# Substitutions in a minibinder against a Moraxellaceae polyketide cyclase family protein

A tryptophan stands among aliphatic side chains and lysines on the helical face of the target, a polyketide cyclase/dehydrase/lipid transport protein from Moraxellaceae. Hydrophobic loops complete the site. Every structure and binding effect here is computed, not measured.

Target sequence: MTAIAVKHVFQGSLDEVFEAVINADKYPFISRLAHVERLCCAHNGQKDGIGTQREVELGVLWFKEEFTAFERPYRVDYQIFEARPHFDHIQGGFAFKKVGHKRVEVTWSSTFYVPINALPPQIVSKVSEWMVKAAFKSALMVLDKKLRQQRKTLK

Starting binder, 74 residues: SSEDEKYLLEFFVFVVVAVKEALGDNEETFNKVYKAFFKILEKAGASPEFIEKLKKLFTKETVKEKVERLLKRR

The two are predicted to dock like this:
Amino acid sequence: MTAIAVKHVFQGSLDEVFEAVINADKYPFISRLAHVERLCCAHNGQKDGIGTQREVELGVLWFKEEFTAFERPYRVDYQIFEARPHFDHIQGGFAFKKVGHKRVEVTWSSTFYVPINALPPQIVSKVSEWMVKAAFKSALMVLDKKLRQQRKTLK
Amino acid sequence: SSEDEKYLLEFFVFVVVAVKEALGDNEETFNKVYKAFFKILEKAGASPEFIEKLKKLFTKETVKEKVERLLKRR
């Protein structure tokens, strides 16, 4: 079992950064790697909230997730309940904290198990930890860059 | 098994793509990710035989091809 968390400080307001994370697949470059489709709305009838389910294509990975906590603009938790290639997801989430004027710290966490049988479980855990942390940190940095670029273009 | 190695290759390719976009598309990014990946495997105790097997699969040419394929999908 692998548990990770990464942090990145975005330039922007809480609302801007929260919306960018939720809609990351709409940003340049990211939209070539990711496609997101809502499968059903939240339990309360809003588009996004607790119970929202989404189908995600991300490179060679395909999965379905459900939002298990949703507190705009501070927090989104999710659980991946179906994935190809298969992995066992326990929980994941994003936390958003204002840390200064137009500075928002995003913490992205996830707990999961990758069933690679060719290696001892402790080796799989170490490799998965590194790979996912690198991917998550890079994704946040890219999104921050694209958000900044979009802001400049609108001026 | 060969499925496990393929699984690792696909994740490795995704990490390469993500790091290149985050840090800039330069020719040293593959080498940095490659070196770090195999260092982690070695420190975690993966056998020299498994490491050599992956190195034969994780060639710069193979990774380049998969990166290009990944970025072309619709």
């Amino acid at each position: 079992m692998t548990a990770i968390a990464v942090k990145h400080v975005f330039q922007g307001s809480l609302d801007e950064v929260f919306e960018a994370v939720i809609n990351a697949d709409k940003y340049p470059f990211i939209s070539r790697l990711a496609h997101v489709e809502r499968l059903c709305c939240a339990h309360n009838g809003q588009k996004d909230g607790i119970g929202t389910q989404r189908e995600v294509e991300l490179g060679v990975l395909w999965f379905k997730e459900e939002f298990t906590a949703f507190e705009r603009p501070y927090r989104v938790d999710y659980q991946i309940f179906e994935a190809r290639p298969h992995f066992d997801h326990i929980q994941g989430g994003f936390a958003f904290k204002k840390v200064g004027h137009k500075r928002v710290e995003v913490t992205w966490s996830s707990t999961f198990y990758v069933p690679i049988n060719a290696l001892p479980p402790q080796i799989v855990s170490k490799v998965s930890e590194w790979m996912v942390k690198a991917a998550f940190k890079s994704a946040l940095m890219v999104l921050d860059k694209k958000l900044r670029q979009q802001r400049k273009t609108l001026k | 098994s060969s499925e496990d190695e393929k699984y690792l290759l696909e994740f490795f390719v995704f990490v390469v793509v993500a790091v290149k976009e985050a840090l800039g598309d330069n020719e040293e990014t593959f080498n940095k990710v490659y070196k770090a990946f195999f260092k982690i495997l070695e420190k975690a105790g993966a056998s020299p035989e498994f490491i050599e097997k992956l190195k034969k699969l994780f060639t710069k040419e193979t990774v380049k091809e998969k990166v290009e394929r990944l970025l072309k999908r619709r």

The binder's first helix runs from the target's Ile116 to its Lys146, while the second covers the target's Ile123, Val127 and Trp130. Each mutant is built on, and compared with, the best binder so far, called the working design. All substitutions are in the binder.

## 1. Positions 12, 19, 46 and 70

If you make p.Phe12Trp, p.Val19Ala, p.Ala46Met and p.Leu70Phe, predicted binding drops sharply. The mutant cannot be placed reliably on the target. Binder Ala46 originally rests on target Ile123, and binder Leu70 on target Leu33 and Gly59. Larger side chains may crowd these spots, but no single cause stands out.

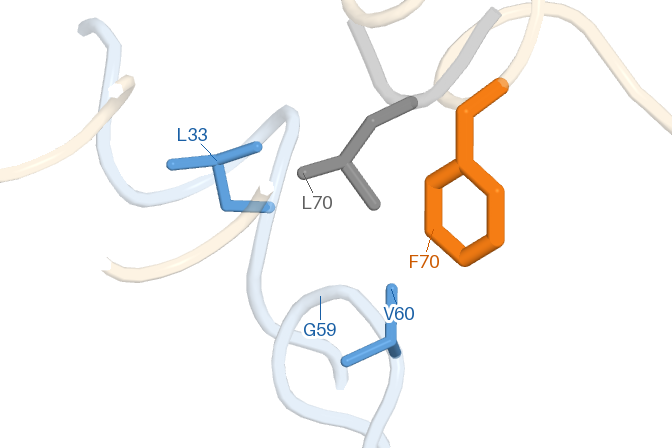
Binder p.Leu70Phe by target Leu33, Gly59 and Val60, with the old side chain gray, the new one orange and target residues blue. Throughout, dashed lines are the polar contacts of just the one model drawn; the text follows the consensus of the predictions, so the two can differ.

## 2. Positions 8, 21, 50 and 70

Introduced together, p.Leu8Val, p.Glu21Lys, p.Phe50Tyr and p.Leu70Glu severely impair predicted binding. Again no dependable pose emerges. Binder Glu21 forms a salt bridge with target Lys146, so a lysine here plausibly turns attraction into repulsion. The other substitutions alter hydrophobic contacts with target Ile116, Leu119 and Leu33, and may contribute.

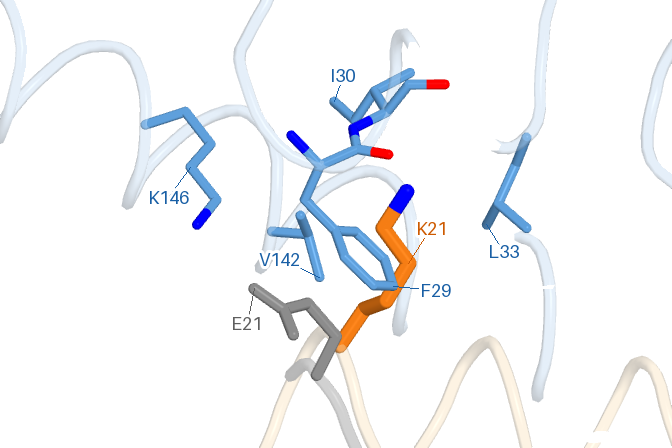
Binder p.Glu21Lys, laid onto the earlier pose, near target Phe29, Val142 and Lys146.

## 3. Positions 4, 40 and 53

Computed for p.Asp4Gln, p.Ile40Thr and p.Lys53Arg: tighter binding. Binder Gln4 keeps target Ile116 but gives up the aspartate's hydrogen bonds to the backbone of target Asn117 and Ala118. Binder Thr40 retains only target Trp130, and binder Arg53 makes no lasting contact. These losses do not explain the gain, though binder Phe12 now settles against target Trp130 and Met131. This mutant becomes the working design.

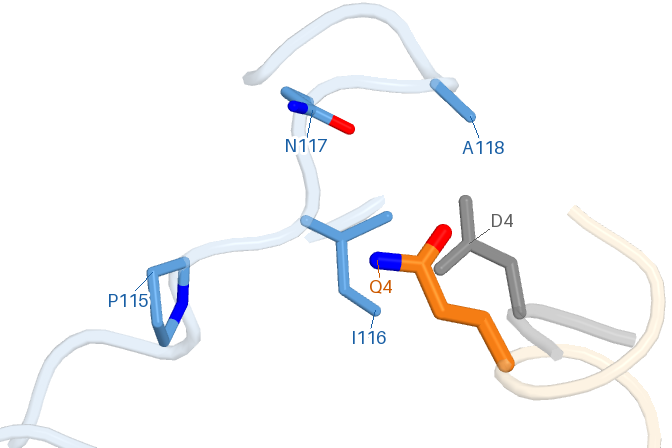
Binder p.Asp4Gln beside target Ile116, Asn117 and Ala118.

## 4. Positions 11, 58 and 60

Prediction places p.Phe11Leu with p.Phe58Met and p.Lys60Val below the working design. Binder Leu11 meets target Met131 just as the phenylalanine does, and the other positions stay clear of the target. The contacts leave the decline unexplained.

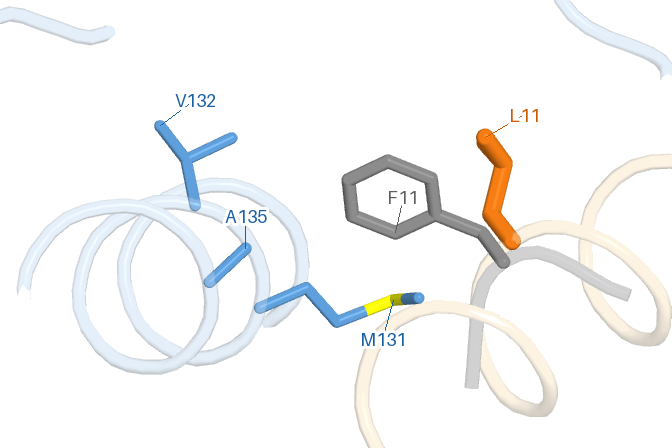
Binder p.Phe11Leu near target Met131, Val132 and Ala135.

## 5. Positions 7, 22 and 74

If you make p.Tyr7Phe, p.Ala22Val and p.Arg74Ser, modelled binding falls steeply. Binder Phe7 holds target Pro85 but loses Val60, while binder Ser74 lies against target Arg32. Binder Val22 trades target Ser138 for Val142, and its neighbor Leu23 leaves target Met141. A branched side chain may be too bulky where alanine lets the helices approach closely.

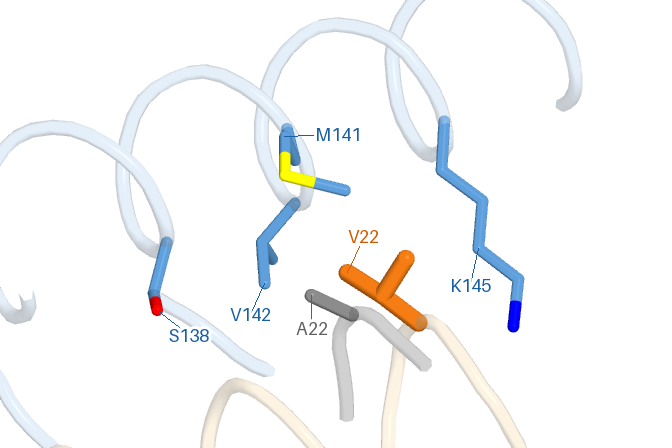
Binder p.Ala22Val facing target Ser138, Met141 and Val142.

## 6. Positions 14, 21, 22 and 74

In this binder, p.Phe14Val, p.Glu21Tyr, p.Ala22Trp and p.Arg74His greatly impair predicted binding. The pose becomes uncertain. The mutant shrinks the ring that covers target Leu33, Leu58 and Gly59, removes the charge paired with target Lys146, and puts an indole in alanine's place by target Ser138. Any of these could be responsible.

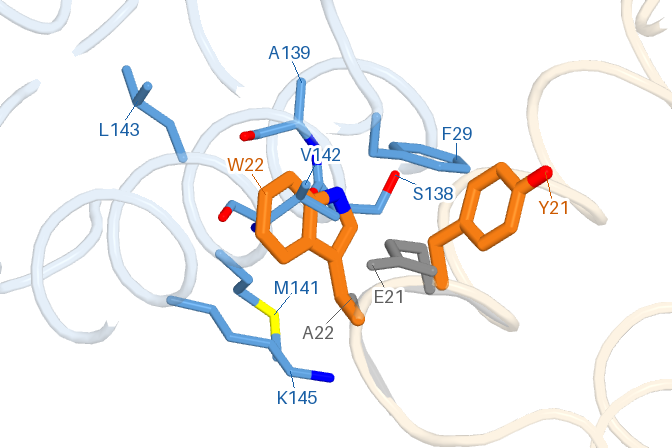
Binder p.Ala22Trp and p.Glu21Tyr, laid onto the earlier pose, near target Phe29, Ser138, Met141 and Val142.

## 7. Positions 12 and 21

Computed for p.Phe12Met and p.Glu21Tyr: much weaker binding. No credible complex is found. Tyrosine cannot reproduce the salt bridge to target Lys146, and methionine replaces a ring lying on target Trp130 and Met131. Each replacement of binder Glu21 accompanies a lost pose, which suggests that its charge matters.

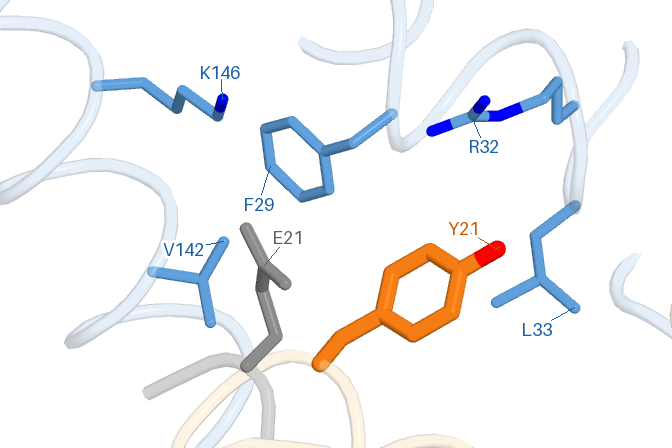
Binder p.Glu21Tyr near target Phe29, Val142 and Lys146.

## 8. Positions 12 and 36

The calculation puts p.Phe12Gly with p.Ala36Leu far below the working design. The mutant has no reliable placement. Both original residues touch target Trp130. Glycine removes a ring and may loosen the binder's first helix, while leucine may crowd the target's indole.

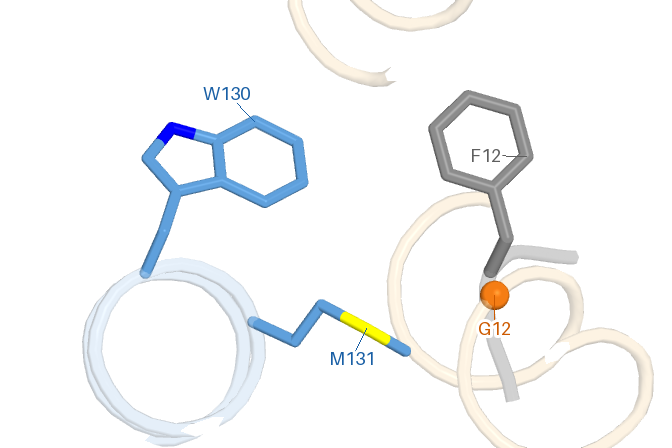
Binder p.Phe12Gly beside target Trp130 and Met131.

## 9. Positions 37, 46 and 71

If you make p.Phe37Trp, p.Ala46Val and p.Leu71Ile, predicted binding goes down. Binder Trp37 adds target Val127 to its contacts with Trp130 and Met131, and binder Val46 still only grazes target Ile123. Binder Ile71 loses the leucine's contact with target Phe29 and its backbone hydrogen bond to target Arg32, perhaps outweighing the larger ring.

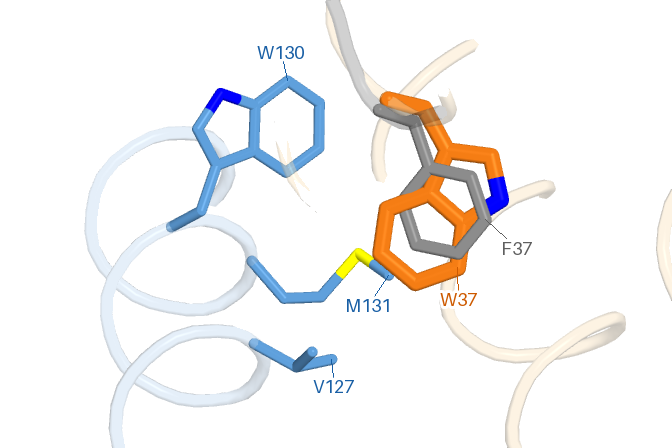
Binder p.Phe37Trp against target Val127, Trp130 and Met131.

## 10. Positions 8, 18, 36 and 70

When introduced, p.Leu8Phe, p.Ala18Asp, p.Ala36Glu and p.Leu70Gln strongly impair modelled binding. Binder Phe8 reaches target Leu119, binder Gln70 meets target Leu33, and binder Asp18 hydrogen-bonds to target Ser31 and Ser138. However, binder Glu36 and Phe12 slip away from target Trp130. Stripping water from a carboxylate at position 18 may cost more than its hydrogen bonds repay.

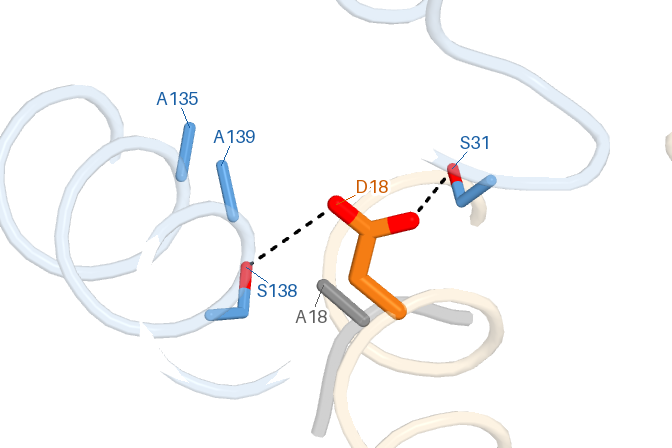
Binder p.Ala18Asp near target Ser31 and Ser138.

## 11. Positions 11, 50 and 74

Computed for p.Phe11Gly, p.Phe50Thr and p.Arg74Ser: essentially unaltered binding. Binder Gly11 and Thr50 only brush target Met131 and Leu119, respectively, and binder Ser74 sits free. New contacts may compensate, since binder Leu8 regains target Ile116 and binder Phe14 regains target Ala135. Neither removed ring appears indispensable, but the working design stays.

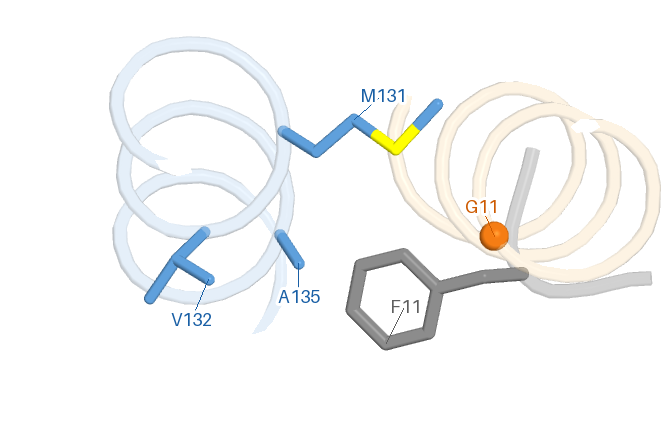
Binder p.Phe11Gly near target Met131, Val132 and Ala135.

## 12. Positions 1, 10 and 44

Modelling places p.Ser1Arg with p.Glu10Gln and p.Ala44Val far below the working design. Binder Arg1 is off the target, binder Gln10 keeps target Val60, and binder Val44 keeps target Ile123 and Lys126. Binder Leu41 loses target Val127, so the valine may prop the second helix away, though the contacts change little for so large a drop.

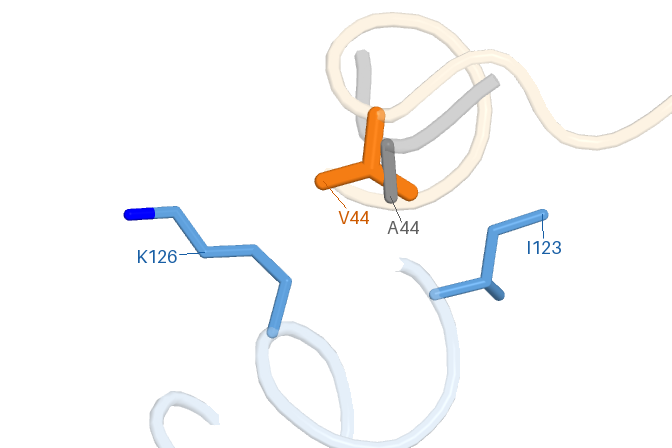
Binder p.Ala44Val against target Ile123 and Lys126.

## 13. Positions 10, 11, 44 and 71

If you make p.Glu10Lys, p.Phe11Tyr, p.Ala44Arg and p.Leu71Glu, expected binding drops heavily. Binder Lys10 moves from target Val60 to Pro85, and binder Tyr11 adds target Leu61 and Pro85. Binder Arg44 brings bulk and a like charge close to target Lys126, while binder Glu71 loses target Phe29. These last changes are plausible liabilities.

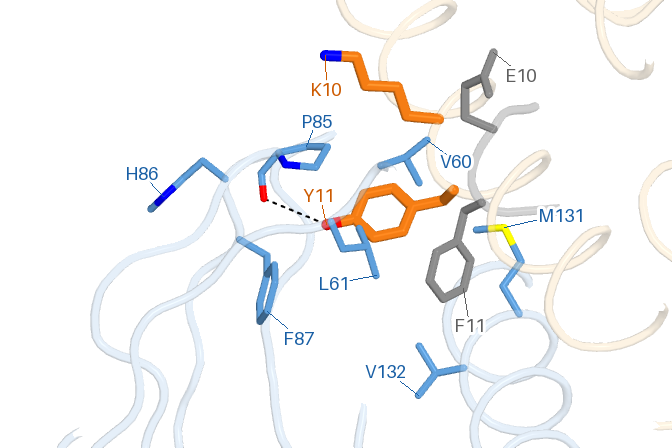
Binder p.Phe11Tyr and p.Glu10Lys near target Val60, Leu61, Pro85 and Met131.

## 14. Positions 14, 18 and 41

Together, p.Phe14Gly, p.Ala18Val and p.Leu41Met severely impair predicted binding. Binder Gly14 abandons target Leu33, Leu58 and Gly59, probably leaving a hydrophobic gap. Binder Val18 gains target Leu58, Ala135, Ser138 and Ala139, and binder Met41 keeps target Val127, but these apparently cannot offset the missing ring.

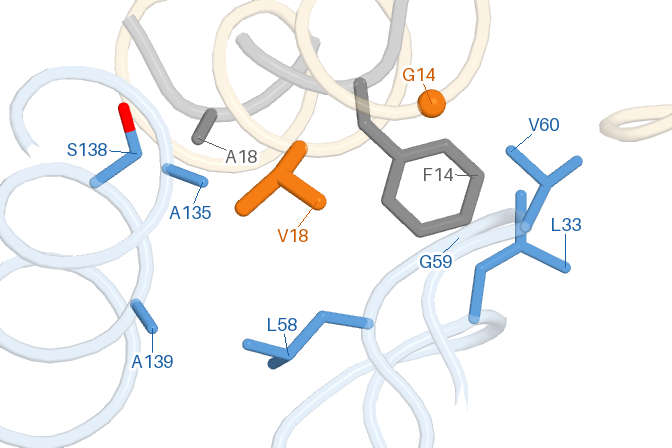
Binder p.Ala18Val and p.Phe14Gly near target Leu33, Leu58, Ala135 and Ser138.

## 15. Positions 11 and 50

Computed for p.Phe11Ile and p.Phe50Val: weaker binding. Binder Ile11 keeps target Met131, binder Val50 scarcely reaches target Leu119, and binder Ala44 loses target Ile123. Lost bulk alone is a poor explanation, because glycine and threonine at these positions are tolerated in mutant 11.

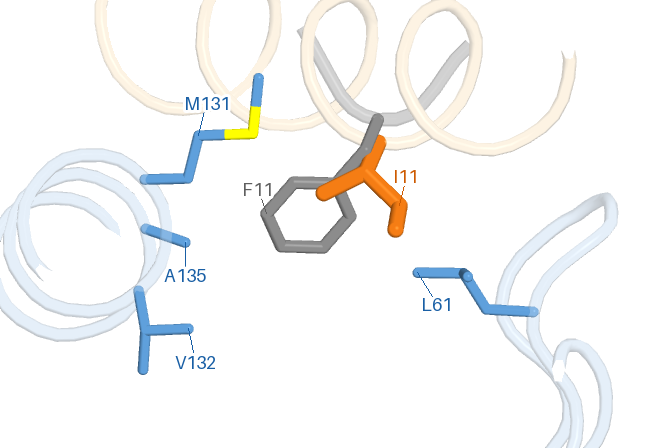
Binder p.Phe11Ile near target Leu61 and Met131.

## 16. Positions 18 and 26

Prediction places p.Ala18Met with p.Asn26Thr above the working design. Where alanine only skims the surface, binder Met18 packs against target Ser138, Ala139 and Val142. Binder Thr26 has no persistent contact, so methionine is the likelier contributor. Its flexible, uncharged chain may fill this space better than aspartate or valine. Both substitutions are carried forward.

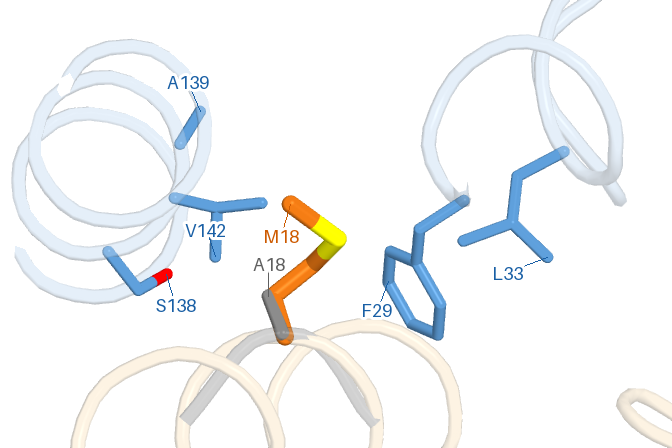
Binder p.Ala18Met near target Ser138, Ala139 and Val142.

## 17. Positions 12, 36, 57 and 74

If you make p.Phe12Tyr, p.Ala36Gly, p.Leu57Ala and p.Arg74Met, predicted binding goes up. Binder Met74 extends the arginine's contact with target Arg32 to Phe29 and Leu33, plausibly covering hydrophobic surface while removing a like charge. Binder Tyr12 and Gly36 ease away from target Trp130, and binder Ala57 is off the interface. The credit cannot be divided, and all four enter the working design.

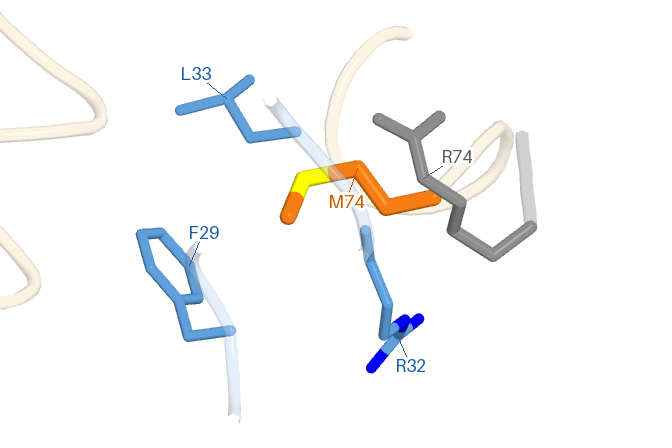
Binder p.Arg74Met beside target Phe29, Arg32 and Leu33.

## 18. Positions 15 and 22

When introduced, p.Val15Met and p.Ala22Ile greatly impair computed binding. Binder Met15 shifts from target Met131 to Ala134 and Ala135, and binder Ile22 adds target Val142. Meanwhile binder Phe14 loses target Leu33 and Leu58, suggesting that the added bulk displaces the first helix.

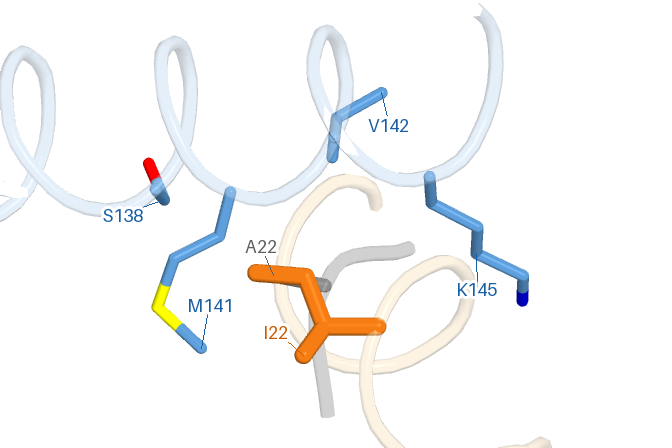
Binder p.Ala22Ile facing target Ser138, Met141 and Val142.

## 19. Positions 14 and 60

Computed for p.Phe14Leu and p.Lys60Val: far weaker binding. Binder Leu14 holds target Leu58 but loses Leu33 and Val60, so it seems too small to span this patch. Binder Val60 makes no steady contact, although it also appears in the weaker mutant 4 and could act indirectly.

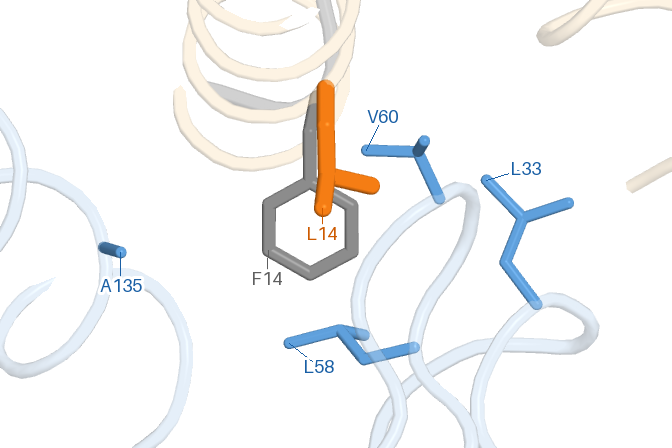
Binder p.Phe14Leu near target Leu33, Leu58 and Val60.

## The final design and what the target favors

The best design is mutant 17, which includes the substitutions of mutants 3 and 16. It is predicted to bind far better than the start, with a confidently modelled interface.

Final sequence: SSEQEKYLLEFYVFVVVMVKEALGDTEETFNKVYKGFFKTLEKAGASPEFIERLKKAFTKETVKEKVERLLKRM

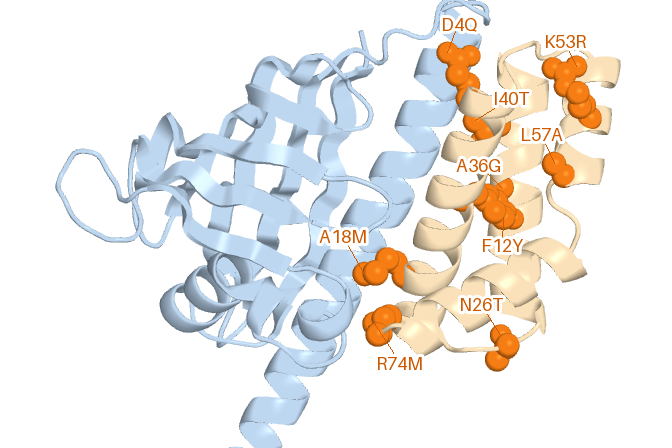
The final complex, with the target pale blue, the binder pale orange and side chains that differ from the start as orange spheres.

The predictions favor a hydrophobic first helix with a well-placed negative charge. Binder Phe14 spans target Leu33, Leu58 and Val60, binder Met18 fills the space by target Phe29, Ser138 and Ala139, and binder Glu21 pairs with target Lys146. At the binder's C-terminus, methionine suits the patch around target Phe29 and Leu33.

Binder Val15, Phe37 and Leu41 supply nonpolar cover for target Met131, Trp130 and Val127. Small side chains are favored at binder positions 22, 36 and 44, where the helices seem to pass closely. Binder positions 11 and 50 contact the target, but their rings appear less essential.

The predictions argue against shrinking binder Phe14, replacing binder Glu21, enlarging the small positions, placing a carboxylate at binder position 18, or setting positive charge beside target Lys126 or Lys146. Extra contacts alone do not ensure better predicted binding. Because every mutant combines substitutions, each of these preferences remains an inference.